# A helical minibinder against a Leuconostoc DUF4325 protein

A phenylalanine on a surface loop is the landmark of this site on a DUF4325 domain-containing protein from Leuconostoc. Acidic residues lie along the same loop, with a glycine-bearing loop and an arginine-bearing helix nearby.

Target sequence: MIVYVHDIVEDSFSPIFGKLLWQEVEKNGNVVRESEITLDFYGIDGFTTLFFNAMFIEIKEKYAKEQALKIIDKIIIKNIGDNDVKTFYRSQRGIKSKIDPENV

Starting 85-residue minibinder: SIDEEIPDTFDRLMVLIFSENPEEYVPKIAELMEELGEKLKKIGKTSSVYQHIKHLLKKLKRRMQRKGSKNEEILKALKELLESI

Predicted starting complex, target first:
Amino acid sequence: MIVYVHDIVEDSFSPIFGKLLWQEVEKNGNVVRESEITLDFYGIDGFTTLFFNAMFIEIKEKYAKEQALKIIDKIIIKNIGDNDVKTFYRSQRGIKSKIDPENV
Amino acid sequence: SIDEEIPDTFDRLMVLIFSENPEEYVPKIAELMEELGEKLKKIGKTSSVYQHIKHLLKKLKRRMQRKGSKNEEILKALKELLESI
């Protein structure tokens, strides 16, 4: 499945929109069944760790440990600038450490 | 390393600014802005971390100005931070 981030979120800073992004992903399809979940960032930049943390927290809170990690590993980011890539993976590493502190 | 300290300080600042009642944290927000400014001056303008964080601070200022920020003290501190770096 593919989700166009700029069509969903008003800004790249607020945790409210990080949460909204994942809620719209869940409405778009069944994340458990999907082989890949593509987030396309064309037209929007300047994301915070706070934004991505809020997105990942939705996954952590909804799914059991093993399933949450599988869903996170399906996320593909496209059309995203280098600094926002770094921010995304910083947040991803942080949430994975909270989900599974023994294997990070 | 200062490369990780700057993003960490910025993240802590964002948590407070986007909290439910950021006015409760104005002294701590000012402290974090001062800390961030000192670290940014130390790492220097040629660092990619400096340029990235400055870009985010400028976007935050524009966002707060556009939305008619009710937290004038925070916006003032942010303007002062941007002028100092």

All structures here are computed, and each outcome reflects a predicted interface, not a measured affinity.

The binder's helices 1 and 3 flank that phenylalanine, target F13. Helix 1 also reaches target T49, L50 and R90, while helix 3 meets target D11, D45, G46 and N83. Every mutation is in the binder, and each round is compared with the working design, the best so far.

## Round 1: P7→L and V15→E

In helix 1, P7 grazes target R90 and V15 grazes target L50. The pair is predicted to strengthen binding, and both are carried forward. L7 packs against R90, while E15 remains peripheral. Leucine may cover the arginine's aliphatic stem and suit a helix better than proline, though the mutations are not separated.

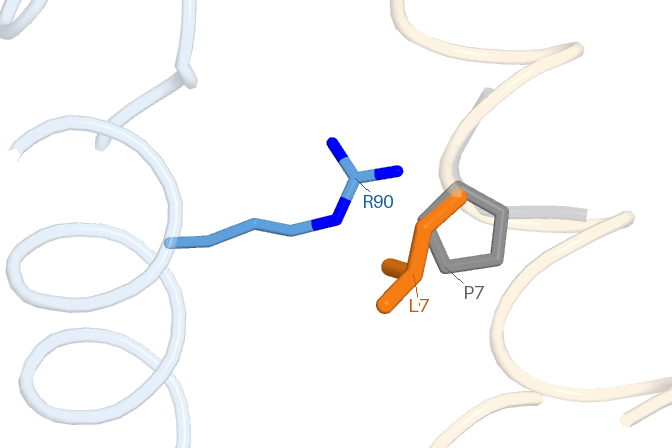
P7→L beside target R90, with the old side chain gray, the new one orange and target residues blue. Throughout, dashed lines are the polar contacts of just the one model drawn; the text counts only contacts that most of the models share.

## Round 2: R63→I and K67→R

In helix 3, R63 forms a salt bridge with target D11, and K67 has no stable partner. In silico, the variant looks like an upgrade, and it becomes the working design. I63 packs against target D11 and F13, while R67 pairs with target E10 and D11. The two plausibly divide the labour, one covering the ring and the other supplying charge.

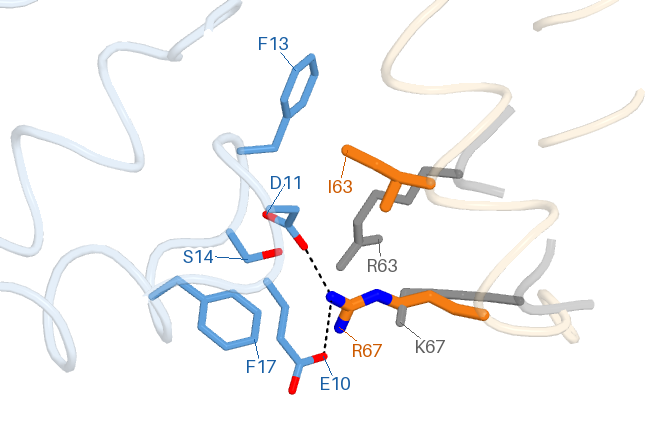
R63→I and K67→R near target E10, D11, F13, S14 and F17.

## Round 3: E4→R and F18→L

Binder E4 pairs with target R90, and F18 lies across target F13, S14, P15 and L50. The variant shows a large loss in predicted affinity. R4 finds no partner and L18 retains only F13, although binder E15 now packs against L50. Both the reversed charge and the smaller hydrophobic surface could contribute.

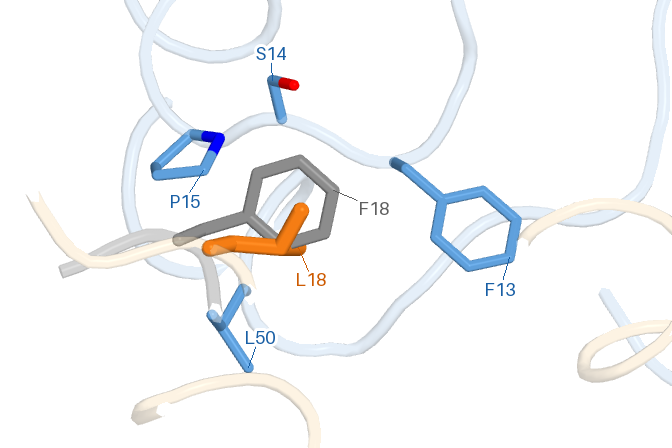
F18→L beside target F13, S14, P15 and L50.

## Round 4: D11→H and L56→Y

Binder D11 hydrogen-bonds to target T49 and pairs with R90, while binder L56 rests on target F13 and G46. This binder is expected to bind far more weakly than the working design. No reliable pose emerges, so explanations are tentative: histidine removes a negative charge, and tyrosine may crowd the glycine loop.

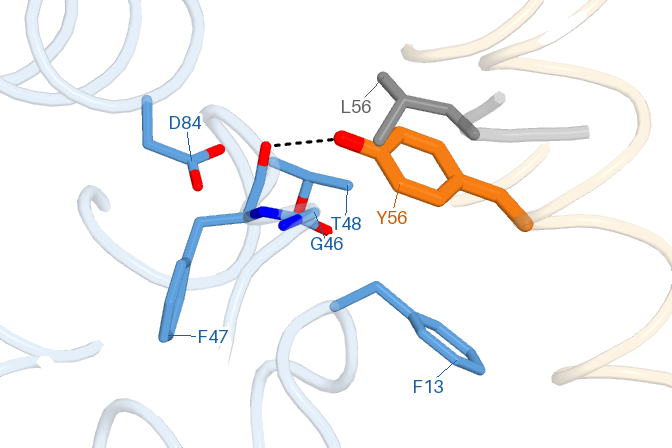
L56→Y near target F13, G46, F47, T48 and D84.

## Round 5: L60→Q and I63→L

Binder L60 and I63 both pack against target F13, and I63 also meets target D11. Introducing these mutations lowers predicted binding. Q60 still contacts the ring, but L63 only brushes its partners. A polar amide and a differently branched side chain may make a poorer hydrophobic enclosure.

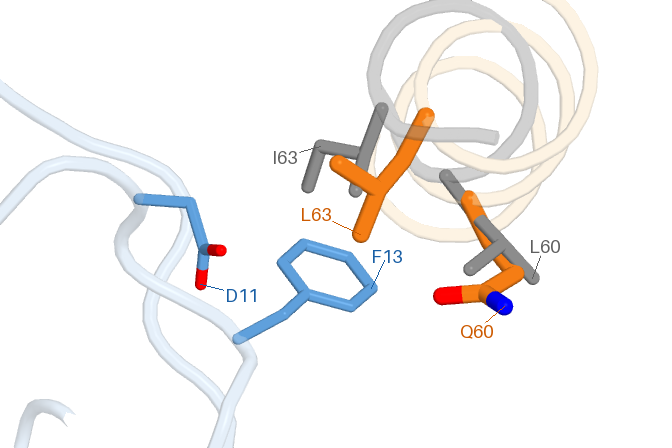
I63→L and L60→Q beside target D11 and F13.

## Round 6: M14→Q and K59→L

Binder M14 packs against target F13. Binder K59 lies along target F13 and G46, bonding to both the backbone and the carboxylate of D45. The pair greatly weakens modelled binding. Q14 hydrogen-bonds to the F13 backbone and target T48, and binder H55 bonds to D45, but L59 keeps only F13. The new hydrogen bonds may not repay the lost salt bridge and the added polarity beside the ring.

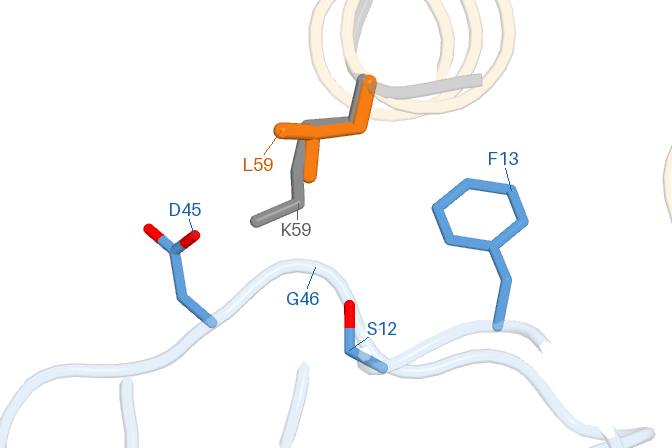
K59→L near target S12, F13, D45 and G46.

## Round 7: F18→Y and L56→D

Binder F18 covers target F13, S14, P15 and L50, and binder L56 sits against target F13 and G46. Computationally, this looks like a severe downgrade. The complex cannot be modelled with confidence. Burying an aspartate against an aromatic ring should be costly, but this round cannot exclude an effect of the tyrosine.

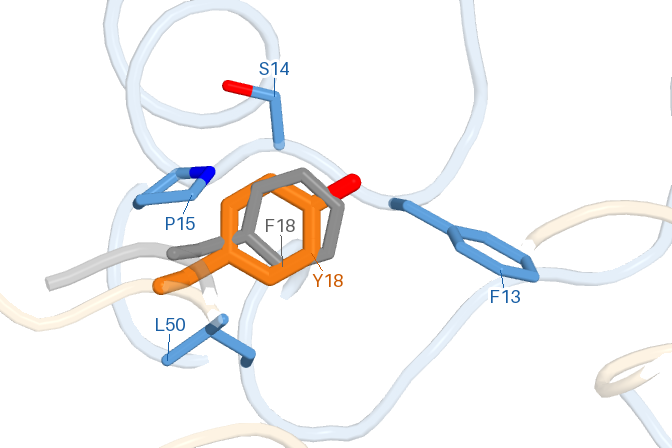
F18→Y beside target F13, S14, P15 and L50.

## Round 8: H52→S and L60→W

In helix 3, H52 packs against target N83 and L60 against target F13. The variant suffers a large loss in computed affinity. Both new residues keep the same partners, so the contacts do not explain the result.

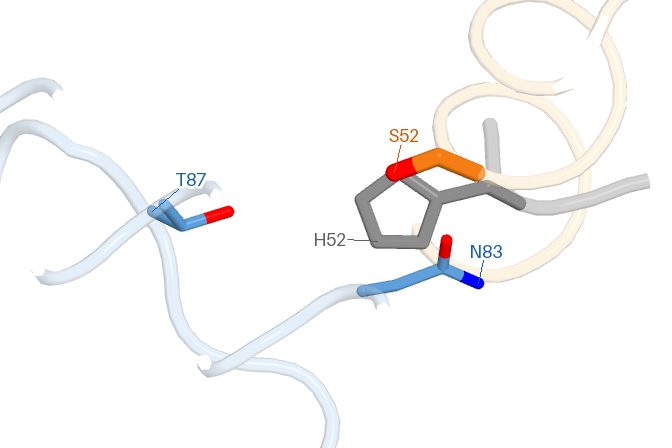
H52→S near target N83 and T87.

## Round 9: M14→Y and R67→H

Binder M14 touches target F13, and binder R67 pairs with target E10 and D11. This binder is predicted to bind much more weakly than the working design. Its placement is uncertain. A rigid ring may not fit where flexible methionine does, and histidine lacks arginine's reach and dependable charge.

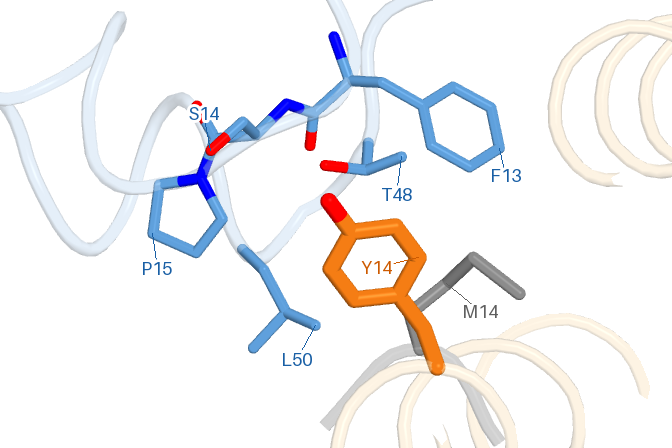
M14→Y near target F13, S14, P15, T48 and L50.

## Round 10: I63→R and R67→H

Binder I63 packs against target D11 and F13, one turn from R67 and its salt bridges to target E10 and D11. Introducing the pair is expected to lower binding. R63 regains its original salt bridge to D11 but leaves the ring, and H67 has no lasting contact, apparently undoing the arrangement of round 2. The milder loss here suggests that M14→Y contributed in round 9.

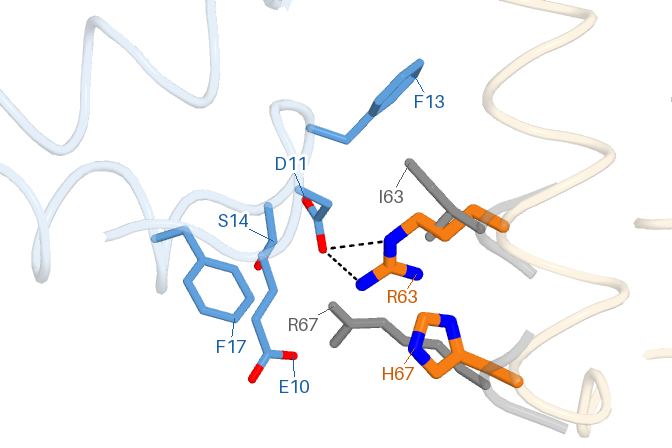
I63→R and R67→H near target E10, D11, F13, S14 and F17.

## Round 11: F18→Y and R66→H

Binder F18 spans target F13, S14, P15 and L50, whereas R66 only skims target E10 and D11. The pair leaves predicted binding about unchanged and is not kept. Y18 preserves the phenylalanine's contacts, H66 has no stable partner, and binder I63 loses target D11. Tyrosine thus seems tolerated, making L56→D the likelier cause in round 7.

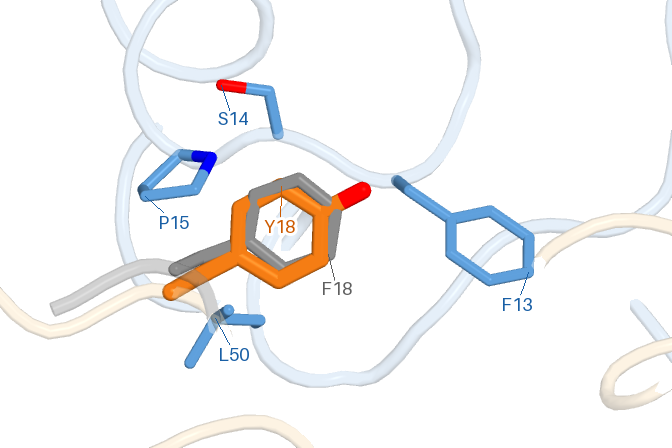
F18→Y against target F13, S14, P15 and L50.

## Round 12: E15→Q and K59→T

Binder E15 lightly touches target L50, while K59 bonds to target D45 and packs against F13 and G46. In silico, the variant looks like a major downgrade. Q15 stays peripheral and T59 keeps only F13. As in round 6, binder H55 hydrogen-bonds to D45, yet the shared outcome suggests that it cannot replace a long, charged lysine.

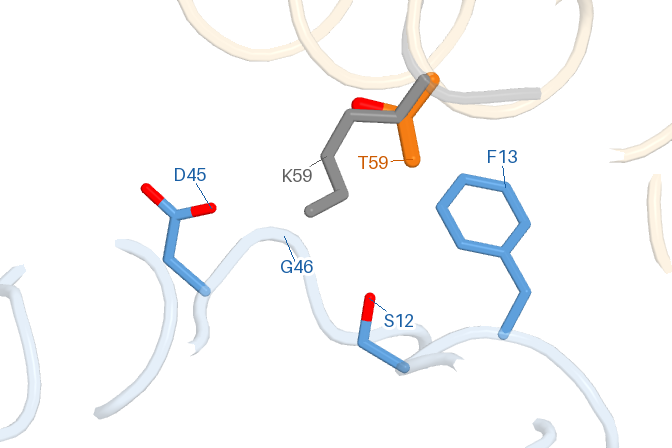
K59→T near target S12, F13, D45 and G46.

## Round 13: H52→F and I63→F

Binder H52 meets target N83, and I63 meets target D11 and F13. The variant shows a steep loss in modelled affinity. F52 keeps N83 and F63 keeps only F13, while binder L56 loses F13 and R67 loses target D11. Added bulk may displace helix 3 from the loop.

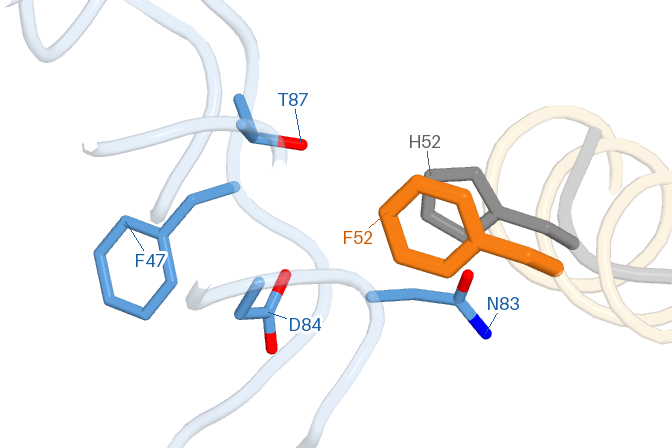
H52→F near target F47, N83, D84 and T87.

## Round 14: M14→F and R67→E

Binder M14 rests on target F13, and R67 pairs with target E10 and D11. This binder is expected to bind far more weakly than the working design. No dependable pose is found. Glutamate would probably repel the acidic loop, and a ring at position 14 is again suspect, though neither effect is isolated.

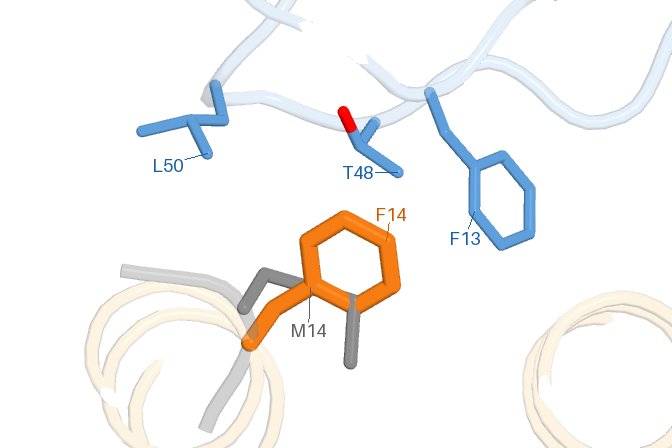
M14→F near target F13, T48 and L50.

## Round 15: H52→F and E83→A

Binder H52 packs against target N83, while binder E83, in helix 4, has no steady contact with the target. Introducing both leaves predicted binding essentially intact, and the working design stands. F52 keeps N83 and A83 remains uninvolved, although binder E4 loses its salt bridge to target R90. This tolerance points to I63→F as the main cost in round 13.

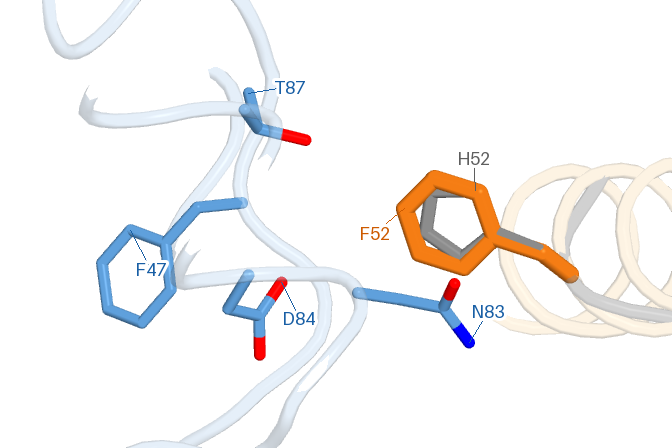
H52→F beside target F47, N83, D84 and T87.

## Round 16: L7→V and D8→R

Binder L7 packs against target R90, and D8 forms a salt bridge with it. The pair leaves modelled binding roughly unchanged and is not adopted. V7 only grazes R90, and R8 has no partner. Binder E4 and D11 also lose R90, while H55 gains a hydrogen bond to target D45. The R90 salt bridges therefore seem dispensable here, which shifts suspicion in round 3 toward F18→L.

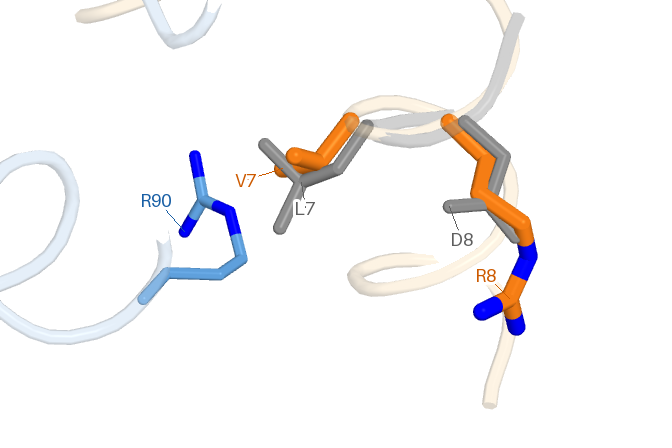
L7→V and D8→R beside target R90.

## Round 17: L7→Q and H55→F

Binder L7 lies against target R90, and H55 makes only slight contact with target D45 and G46. Computationally, the variant looks like an upgrade, and both mutations are kept. Q7 still packs against R90, and F55 now packs against G46. Glycine leaves backbone exposed for a flat ring to cover, a plausible source of the gain, although glutamine may share the credit.

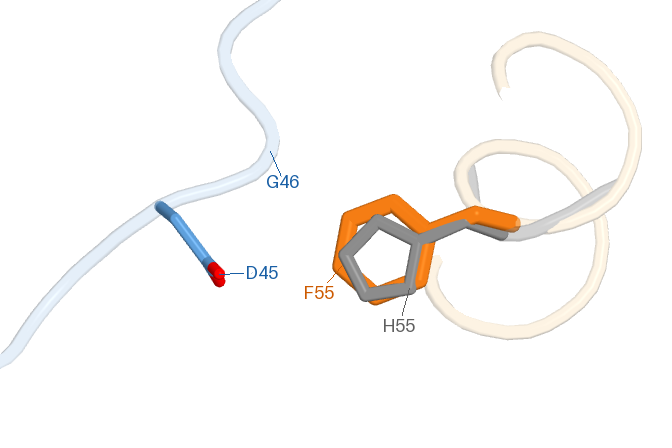
H55→F beside target D45 and G46.

## The resulting design

Round 17 gives the best design overall, carrying P7→Q, V15→E, H55→F, R63→I and K67→R. Its modelled interface is confident, and its predicted binding is far stronger than at the start.

Final sequence: SIDEEIQDTFDRLMELIFSENPEEYVPKIAELMEELGEKLKKIGKTSSVYQHIKFLLKKLKRIMQRRGSKNEEILKALKELLESI

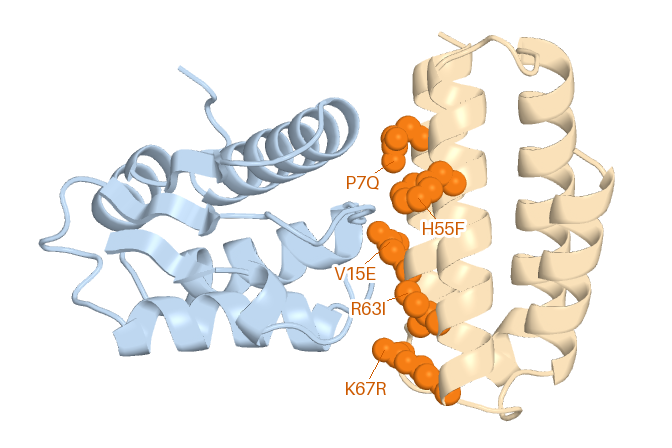
The final complex, with the target pale blue, the binder pale orange and side chains that differ from the start as orange spheres.

## What this target wants from a binder

The predictions favor a close-fitting hydrophobic enclosure for target F13, built from binder M14, F18, L56, L60 and I63. Position 18 appears to need an aromatic ring, phenylalanine or tyrosine, that extends to target P15 and L50. The other four appear best kept aliphatic, since every variant placing a ring or a polar group there fares worse, albeit always alongside a second mutation.

Around this core, the models favor long, positive side chains: lysine at binder position 59 for target D45, and arginine at 67 for target D11. The best design also has phenylalanine at 55 over target G46, and retains binder D11, which hydrogen-bonds to target T49. The edge facing target R90 is more forgiving, and binder position 52 accepts histidine or phenylalanine. The predictions argue most consistently against crowding or adding polarity around target F13, shortening binder K59, and removing the positive charge at binder position 67.